Scientist: How does a binder grip a surface where greasy side chains lie among carboxylates? Covering the former is favorable, but stripping water from the latter is costly.

Colleague: That is the problem at this site on a universal stress protein from Natrialbaceae. The structures and changes in binding we discuss are all computed predictions, and none is a measurement.

Scientist: The target sequence, possibly one domain of the protein, is: MPDRVLVALDGSKQSENALAYAVDTFPDATLVCFHAIDPFDSDPEGADAEPLTESWLEGEHERADQLFDRALEAVGVDAERIERETSIGAPAESIVAYAEQEAIDGIVVGSYGRGEASHLKLGSVSEVVVRRAPVPVTVVR

The starting binder is a nanobody: QVQLVESGGGLVQAGGSLRLSCAASGSISLFEYVGWYRQAPGKQRELVAAISNFGIPYYADSVKGRFTLSRDNAKNTVYLQMNSLKPEDTAVYYCNVLEEKIYWGQGTQVTVSS

Folding the sequences together gives this model.
Amino acid sequence: MPDRVLVALDGSKQSENALAYAVDTFPDATLVCFHAIDPFDSDPEGADAEPLTESWLEGEHERADQLFDRALEAVGVDAERIERETSIGAPAESIVAYAEQEAIDGIVVGSYGRGEASHLKLGSVSEVVVRRAPVPVTVVR
Amino acid sequence: QVQLVESGGGLVQAGGSLRLSCAASGSISLFEYVGWYRQAPGKQRELVAAISNFGIPYYADSVKGRFTLSRDNAKNTVYLQMNSLKPEDTAVYYCNVLEEKIYWGQGTQVTVSS
């Protein structure tokens, strides 16, 4: 029985579906909602701050908090079930590294992420996570 | 509190190489990220290269293939290997790190003569 399950969130509907699946499937687990802050990914809504500066970091943390709030509200999950985690780095690598370094028993990801075309069978993040994760991975379609 | 000391700057001819070091004092065994920035006279500071604990290194397009970022966790030191240097690489180079807060080094001058 998994004790701590990582759920990758990127603000997409698919990542919210992954959270909903995890809430329903692992009722006794702590859900670690994980968001990677990628300094090399452009946000079209235009954070104008230079990456890896204080104002950029403040903006990204604020955006991450809003992302978590929206996901928890959309799914209707009690915040007590949830740990929020952020990390600076590329998403797939950060997810794998977190699972290697922390007590994570399983990973739940959406099949593709924000900005990826819906006709793809598996997004770039999900593909890497499936290949490299040290624990079972559930891909939610 | 984290203190950062950059070193390795200097004067070099175009086509030459330099290795910059950013040594962190104190207690950090893991950085959330390390960035290298540069600022030429009269220009805005720009991100040159960066890496997080878990990420793939980022390089600005102007330095891709010429600069390589690496780190030695035992020494709490990050390196920027700069090869095939051009006069346009002349700038003060700064490192920063994120630990609890963002800390900046004081900078090291790189001058590339033609």
């Amino acid at each position: 029985m998994p004790d701590r399950v990582l759920v990758a969130l990127d603000g997409s509907k698919q990542s919210e579906n992954a959270l909903a699946y995890a809430v329903d499937t692992f009722p006794d687990a702590t859900l670690v909602c994980f968001h990677a802050i990628d300094p090399f990914d452009s946000d079209p809504e235009g954070a104008d701050a230079e990456p890896l500066t204080e104002s950029w970091l403040e903006g990204e943390h604020e955006r991450a908090d809003q992302l978590f709030d929206r996901a928890l509200e959309a799914v209707g999950v009690d915040a007590e079930r949830i740990e929020r985690e952020t990390s600076i780095g590329a998403p797939a690598e950060s997810i794998v590294a977190y699972a290697e370094q922390e007590a994570i028993d399983g990973i739940v990801v959406g099949s593709y992420g924000r900005g990826e075309a819906s006709h793809l069978k598996l997004g770039s993040v999900s593909e890497v996570v499936v290949r490299r994760a040290p624990v079972p991975v559930t891909v939610v379609r | 509190q984290v203190q950062l000391v950059e070193s390795g700057g200097g004067l070099v001819q175009a086509g030459g190489s330099l290795r910059l070091s950013c040594a962190a004092s104190g207690s950090i065994s893991l950085f959330e990220y390390v960035g290298w920035y540069r600022q030429a006279p009269g220009k805005q500071r720009e991100l040159v290269a960066a890496i997080s604990n878990f990420g793939i290194p980022y390089y600005a397009d102007s330095v891709k293939g010429r600069f390589t970022l690496s780190r030695d966790n035992a020494k709490n030191t990050v390196y920027l290997q700069m090869n095939s240097l051009k006069p346009e690489d002349t700038a003060v180079y700064y490192c920063n790190v994120l630990e609890e807060k963002i800390y900046w080094g004081q900078g090291t001058q790189v001058t590339v003569s033609s």

Numbering runs sequentially along each chain and follows no antibody scheme. Each step mutates the incumbent, the best binder so far. What does p.Ile102Arg in CDR3 do?

Colleague: It scores below the starting design. A branched hydrocarbon becomes a long, positively charged side chain, which might seem suited to an acidic target. Neither design is placed reliably on the target, however, so contacts cannot explain the drop. Ile102 stays.

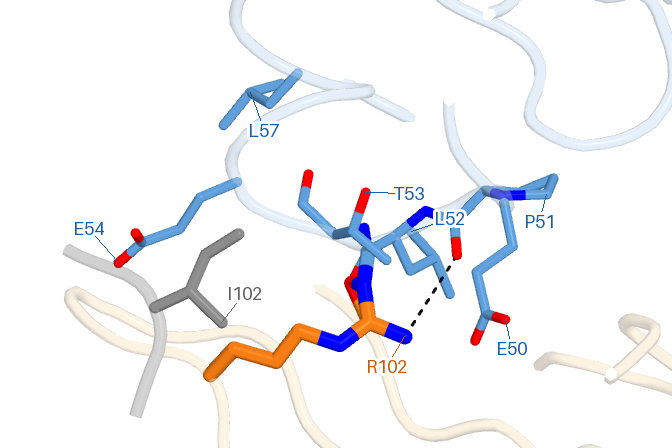
Binder p.Ile102Arg is shown with target Leu52, Thr53 and Glu54, with the old side chain gray, the new one orange and target residues blue. Here and below, any dashes link polar atoms that lie close in one sampled model; the text goes by what most predictions agree on, which may be fewer bonds.

Scientist: What about p.Ser52Lys in CDR2 together with p.Ile102His?

Colleague: The pair ranks lower, and the starting design remains the incumbent. Lysine adds length and charge, while histidine puts a polar ring in place of hydrocarbon. There is still no dependable model of the complex, and neither mutation can be blamed separately.

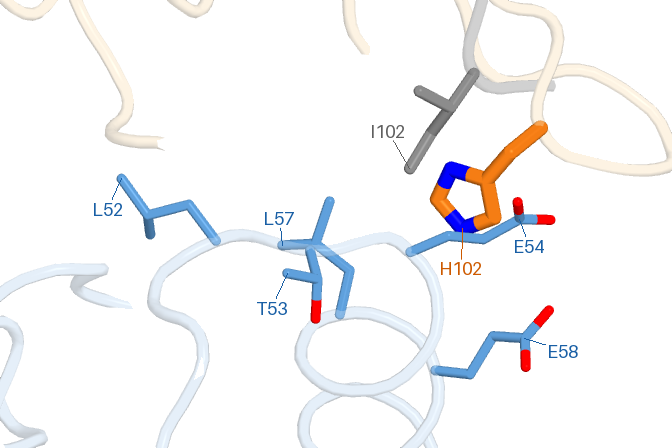
Binder p.Ile102His is shown with target Thr53, Glu54 and Leu57.

Scientist: And p.Tyr58Met, in CDR2?

Colleague: That scores far above the starting design and becomes the incumbent. The complex now has a credible predicted arrangement, with binder Met58 lying against target Pro39, Phe40 and Gly89. A flexible, nonpolar side chain plausibly fits this patch better than a rigid phenol ring. That is an inference, since there are no trustworthy tyrosine contacts to compare.

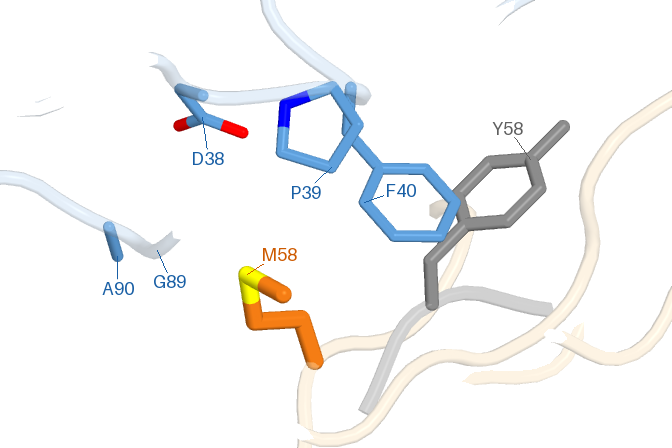
Binder p.Tyr58Met is shown with target Pro39, Phe40 and Gly89.

Scientist: With Met58 in place, how do p.Ser52Asp, p.Phe54Ser and p.Tyr59Gln fare together in CDR2?

Colleague: They rank lower and are dropped. Binder Phe54 rests against target Ser87, Ala97, Tyr98 and Gln101, whereas serine offers only a hydrogen bond to that glutamine. Before and after, binder position 52 just grazes target Ile88, and position 59 just grazes target Phe40. Losing the ring's packing is a likely cause, though the other mutations, including an added negative charge near an acidic protein, may contribute.

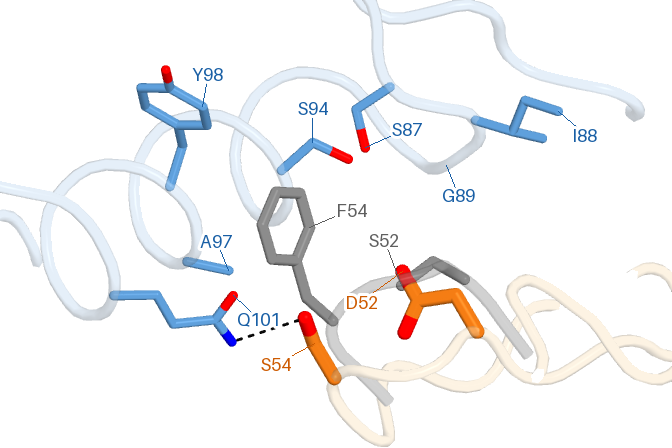
Binder p.Phe54Ser and p.Ser52Asp are shown with target Ile88, Tyr98 and Gln101.

Scientist: What happens with p.Phe54Tyr alone?

Colleague: It scores about level with the incumbent, so Phe54 stays. Tyrosine keeps contact with target Tyr98 and gains packing and a hydrogen bond with target Glu102, but gives up target Ser87, Ala97 and Gln101. Elsewhere, binder Ser52 settles against target Ile88 and hydrogen bonds to its backbone and to target Ser87, while binder Ala60 leaves target Phe40. The gains and losses appear to cancel.

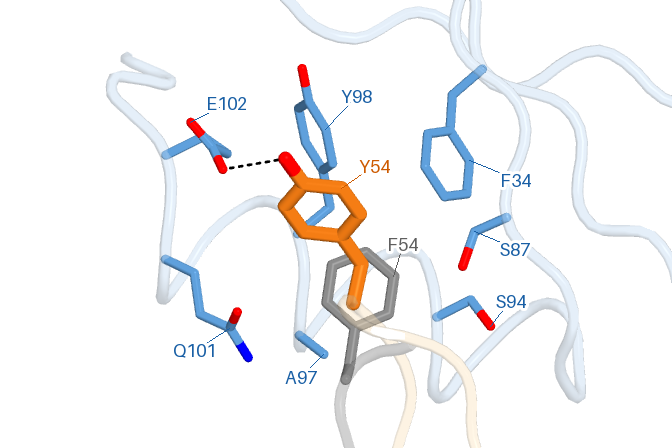
Binder p.Phe54Tyr is shown with target Tyr98, Gln101 and Glu102.

Scientist: Over in CDR3, what about p.Lys101His?

Colleague: The ranking is essentially unchanged, and the mutation is not kept. Both lysine and histidine only brush target Glu54. With so little contact, the lysine's positive charge probably contributes little that a mostly neutral ring would lose.

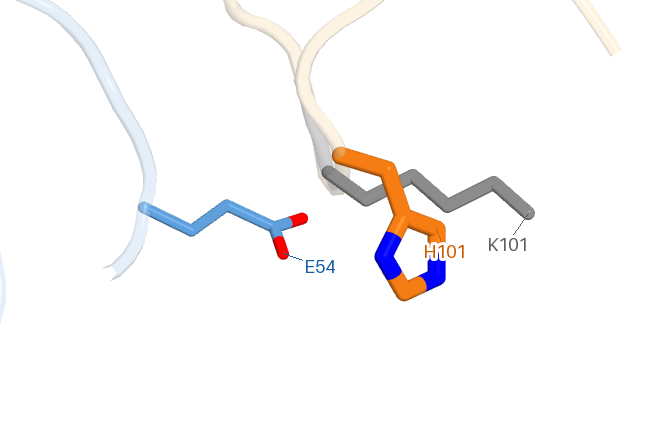
Binder p.Lys101His is shown with target Glu54.

Scientist: How does p.Phe54His compare?

Colleague: It scores below the incumbent and is discarded. Histidine touches target Gln101 and hydrogen bonds to it through both side chain and backbone, but loses phenylalanine's contacts with target Ser87, Ala97 and Tyr98. This patch seems to prefer a more hydrophobic occupant. New hydrogen bonds need not be a net gain, because the groups involved must first give up their bonds to water.

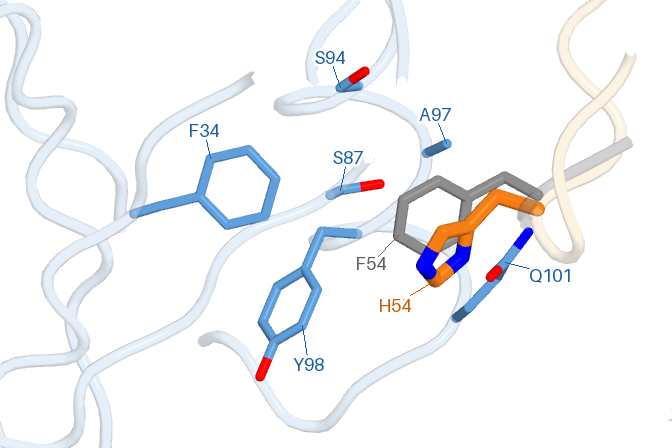
Binder p.Phe54His is shown with target Ala97, Tyr98 and Gln101.

Scientist: Suppose p.Phe54Tyr comes with p.Ile102Val.

Colleague: That combination ranks higher, and both mutations carry forward. Binder Tyr54 lies against target Ala97, Tyr98 and Gln101, without phenylalanine's contact with target Ser87. The shorter binder Val102 loses contact with target Thr53 but keeps the packing against target Glu54 and the hydrogen bond from its own backbone to that residue. Binder Leu98 also gains target Leu52 and Thr53, and binder Trp104 gains target Glu50.

Since the tyrosine alone makes no clear difference, the benefit presumably comes from the valine or from the pairing. A smaller side chain may let CDR3 settle closer to the target loop.

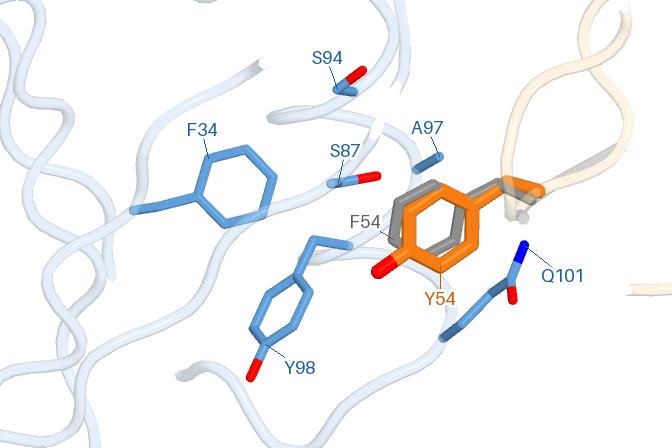
Binder p.Phe54Tyr is shown with target Ser87, Ala97, Tyr98 and Gln101.

Scientist: What does p.Tyr33Val do in CDR1?

Colleague: It scores above the incumbent and replaces it. Binder Tyr33 contacts target Ile88, whereas valine meets both Ile88 and Leu52 of the target. A compact, branched hydrocarbon seems to fit these aliphatic side chains better than a long ring with a hydroxyl. Shrinking a residue can bring it an additional partner.

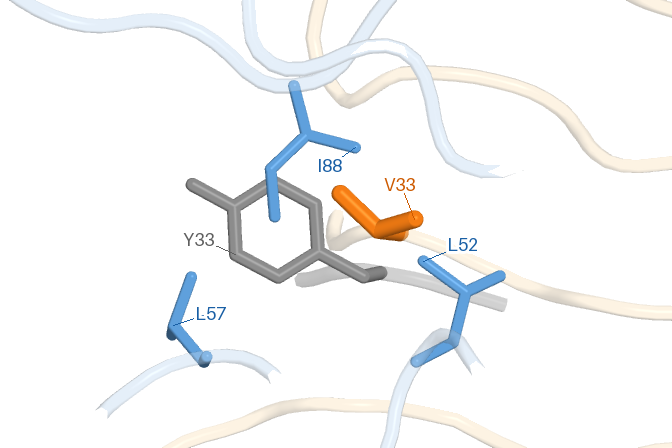
Binder p.Tyr33Val is shown with target Leu52, Leu57 and Ile88.

Scientist: And p.Lys101Arg, in CDR3?

Colleague: It ranks about the same, so lysine stays. Arginine keeps the positive charge and can pair well with a carboxylate, but here it only skims target Glu54, just as lysine does.

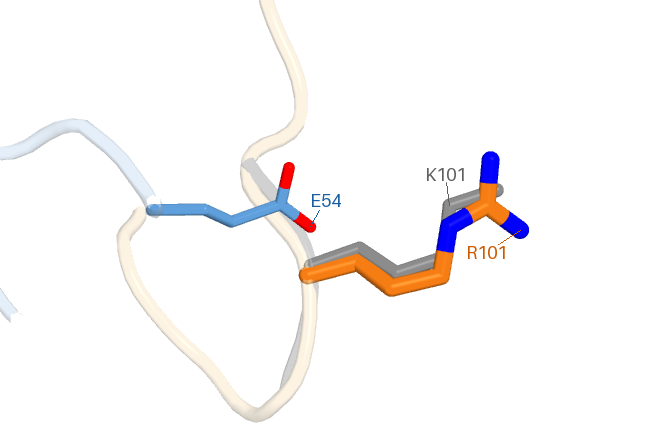
Binder p.Lys101Arg is shown with target Glu54.

Scientist: What comes of p.Glu99Tyr, in the same loop?

Colleague: The result is roughly a tie, and the incumbent stands. Neither glutamate nor tyrosine at binder position 99 keeps up any contact with the target. That probably explains why trading a negative charge for an aromatic ring matters so little.

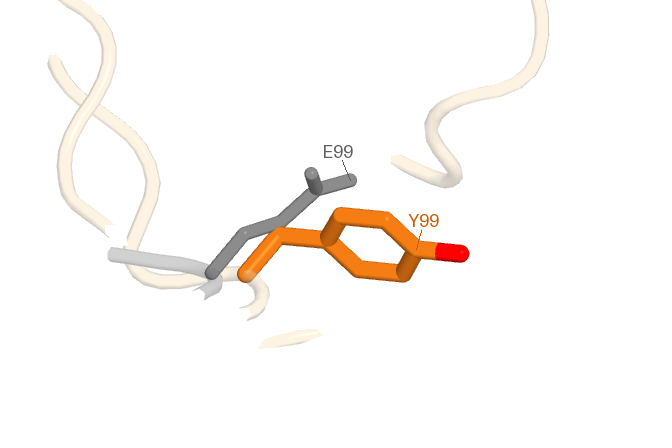
Binder p.Glu99Tyr is shown, with no target residue close enough to draw.

Scientist: How about two CDR3 mutations at once, p.Leu98Val and p.Lys101Arg?

Colleague: They score on a par with the incumbent and are not adopted. Binder Val98 touches target Leu52 and Leu57, as leucine does, and binder Arg101 now forms a salt bridge with target Glu54. Binder Glu32 and Arg45 gain contact with target Ile88 and Glu50, respectively, and the backbone of binder Tyr54 hydrogen bonds to target Gln101.

Against that, binder Tyr37 and Trp104 lose their packing with target Glu50, and binder Leu47 leaves target Pro39. The interface seems to trade contacts without net gain, even with a new salt bridge.

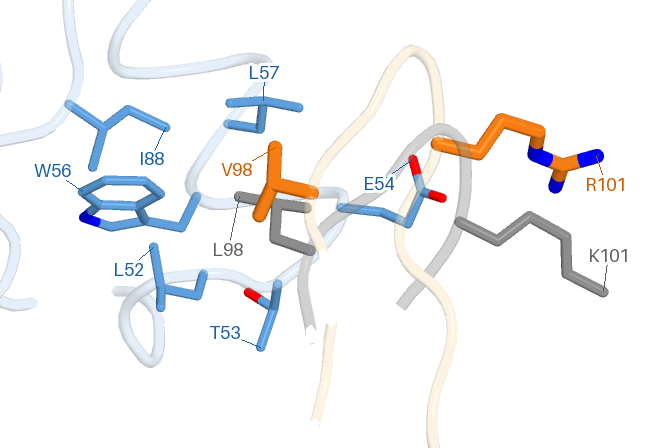
Binder p.Leu98Val and p.Lys101Arg are shown with target Leu52, Glu54 and Leu57.

Scientist: And if p.Lys101Arg is paired with p.Ile56Val in CDR2?

Colleague: The ranking hardly moves, so neither is kept. Binder position 56 rests against target Glu93 with either side chain, suggesting that isoleucine's extra carbon is dispensable. Binder Arg101 has only glancing contact with target Glu54. The backbone of binder Tyr54 gains a hydrogen bond to target Gln101, without evident benefit.

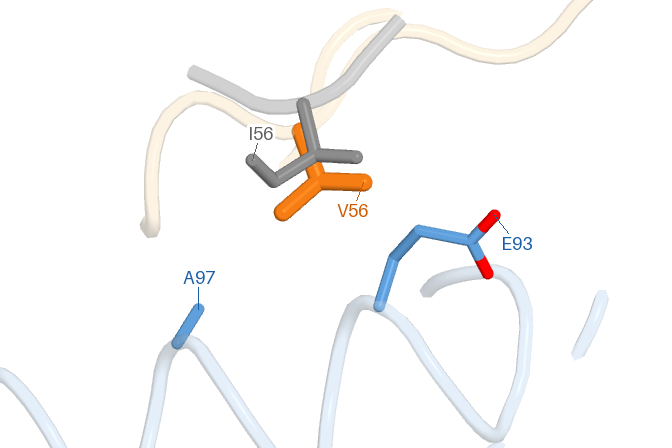
Binder p.Ile56Val is shown with target Glu93 and Ala97.

Scientist: What about replacing the CDR2 ring through p.Tyr54Val?

Colleague: It scores about even with the incumbent, which keeps Tyr54. Tyrosine lies against target Ala97, Tyr98 and Gln101, while valine scarcely reaches the alanine and glutamine. The contacts do not explain why that loss is tolerated. Evidently a ring is not essential in this design. The lower ranks with histidine and serine may reflect their polarity more than lost packing, although those variants come from an earlier incumbent.

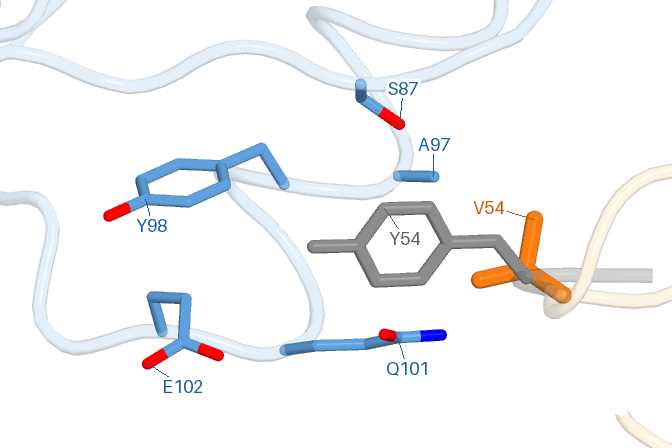
Binder p.Tyr54Val is shown with target Ala97, Tyr98 and Gln101.

Scientist: How do p.Ile56Val and p.Pro57Ile in CDR2 fare alongside p.Leu98Val in CDR3?

Colleague: Together they rank higher, and all three are kept. Binder Val56 still meets target Glu93, and binder Val98 still meets target Leu52 and Leu57. Binder position 57 has no lasting target contact as either proline or isoleucine. Binder Tyr54 trades contact with target Ala97 for target Glu102, and its backbone gains a hydrogen bond to target Gln101. Binder Trp104 loses target Glu50.

Neither valine changes the ranking when paired with p.Lys101Arg, so replacing proline may help by freeing the CDR2 backbone. No variant isolates that mutation, though, and the credit belongs to the combination.

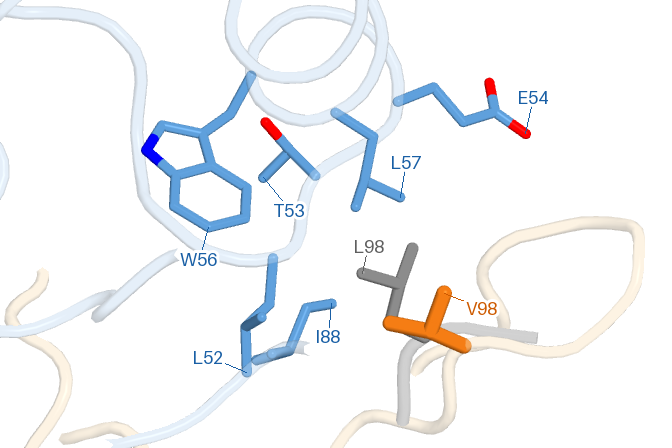
Binder p.Leu98Val is shown with target Leu52, Trp56 and Leu57.

Scientist: Which design comes out best overall?

Colleague: This incumbent, which ranks far higher than the start and has a confidently predicted interface. It carries p.Tyr33Val, p.Phe54Tyr, p.Ile56Val, p.Pro57Ile, p.Tyr58Met, p.Leu98Val and p.Ile102Val.

Its sequence is: QVQLVESGGGLVQAGGSLRLSCAASGSISLFEVVGWYRQAPGKQRELVAAISNYGVIMYADSVKGRFTLSRDNAKNTVYLQMNSLKPEDTAVYYCNVVEEKVYWGQGTQVTVSS

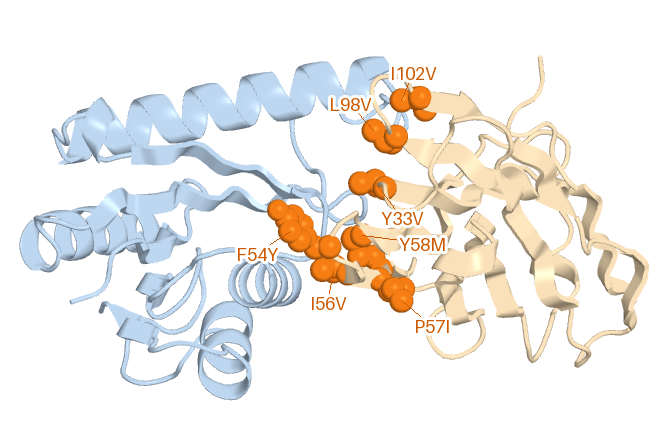
The whole final complex is shown with the target pale blue, the binder pale orange and side chains that differ from the start as orange spheres.

Scientist: So what does this target want from a binder?

Colleague: The predictions favor nonpolar side chains of modest size on its hydrophobic patches. Binder Met58, the clearest single gain, covers target Pro39, Phe40 and Gly89, with framework Leu47 and Ala60 alongside. Binder Val33, Leu47 and Val98 gather around target Leu52, and the two valines also reach target Ile88 and Leu57, respectively. Along the target helix, binder Val56 meets Glu93, and binder Tyr54 meets Tyr98, Gln101 and Glu102, though phenylalanine or valine scores comparably to that tyrosine.

The favored design also gives the target's polar groups partners. Binder Arg45 forms a salt bridge with target Glu50, binder Tyr37 and Asn96 hydrogen bond to the backbone of target Pro51 and Leu52, respectively, and the backbone of binder Val102 bonds to target Glu54. These roles rest on the modelled structure, since no step tests those bonds directly.

On the binder, the changes tried at positions 99 and 101 offer little. The predictions favor avoiding tyrosine at 33 and 58, histidine and possibly serine at 54, and arginine at 102, though that arginine is tried only in the starting design. Above all, they favor a close hydrophobic fit over adding positive charge simply because the target is acidic.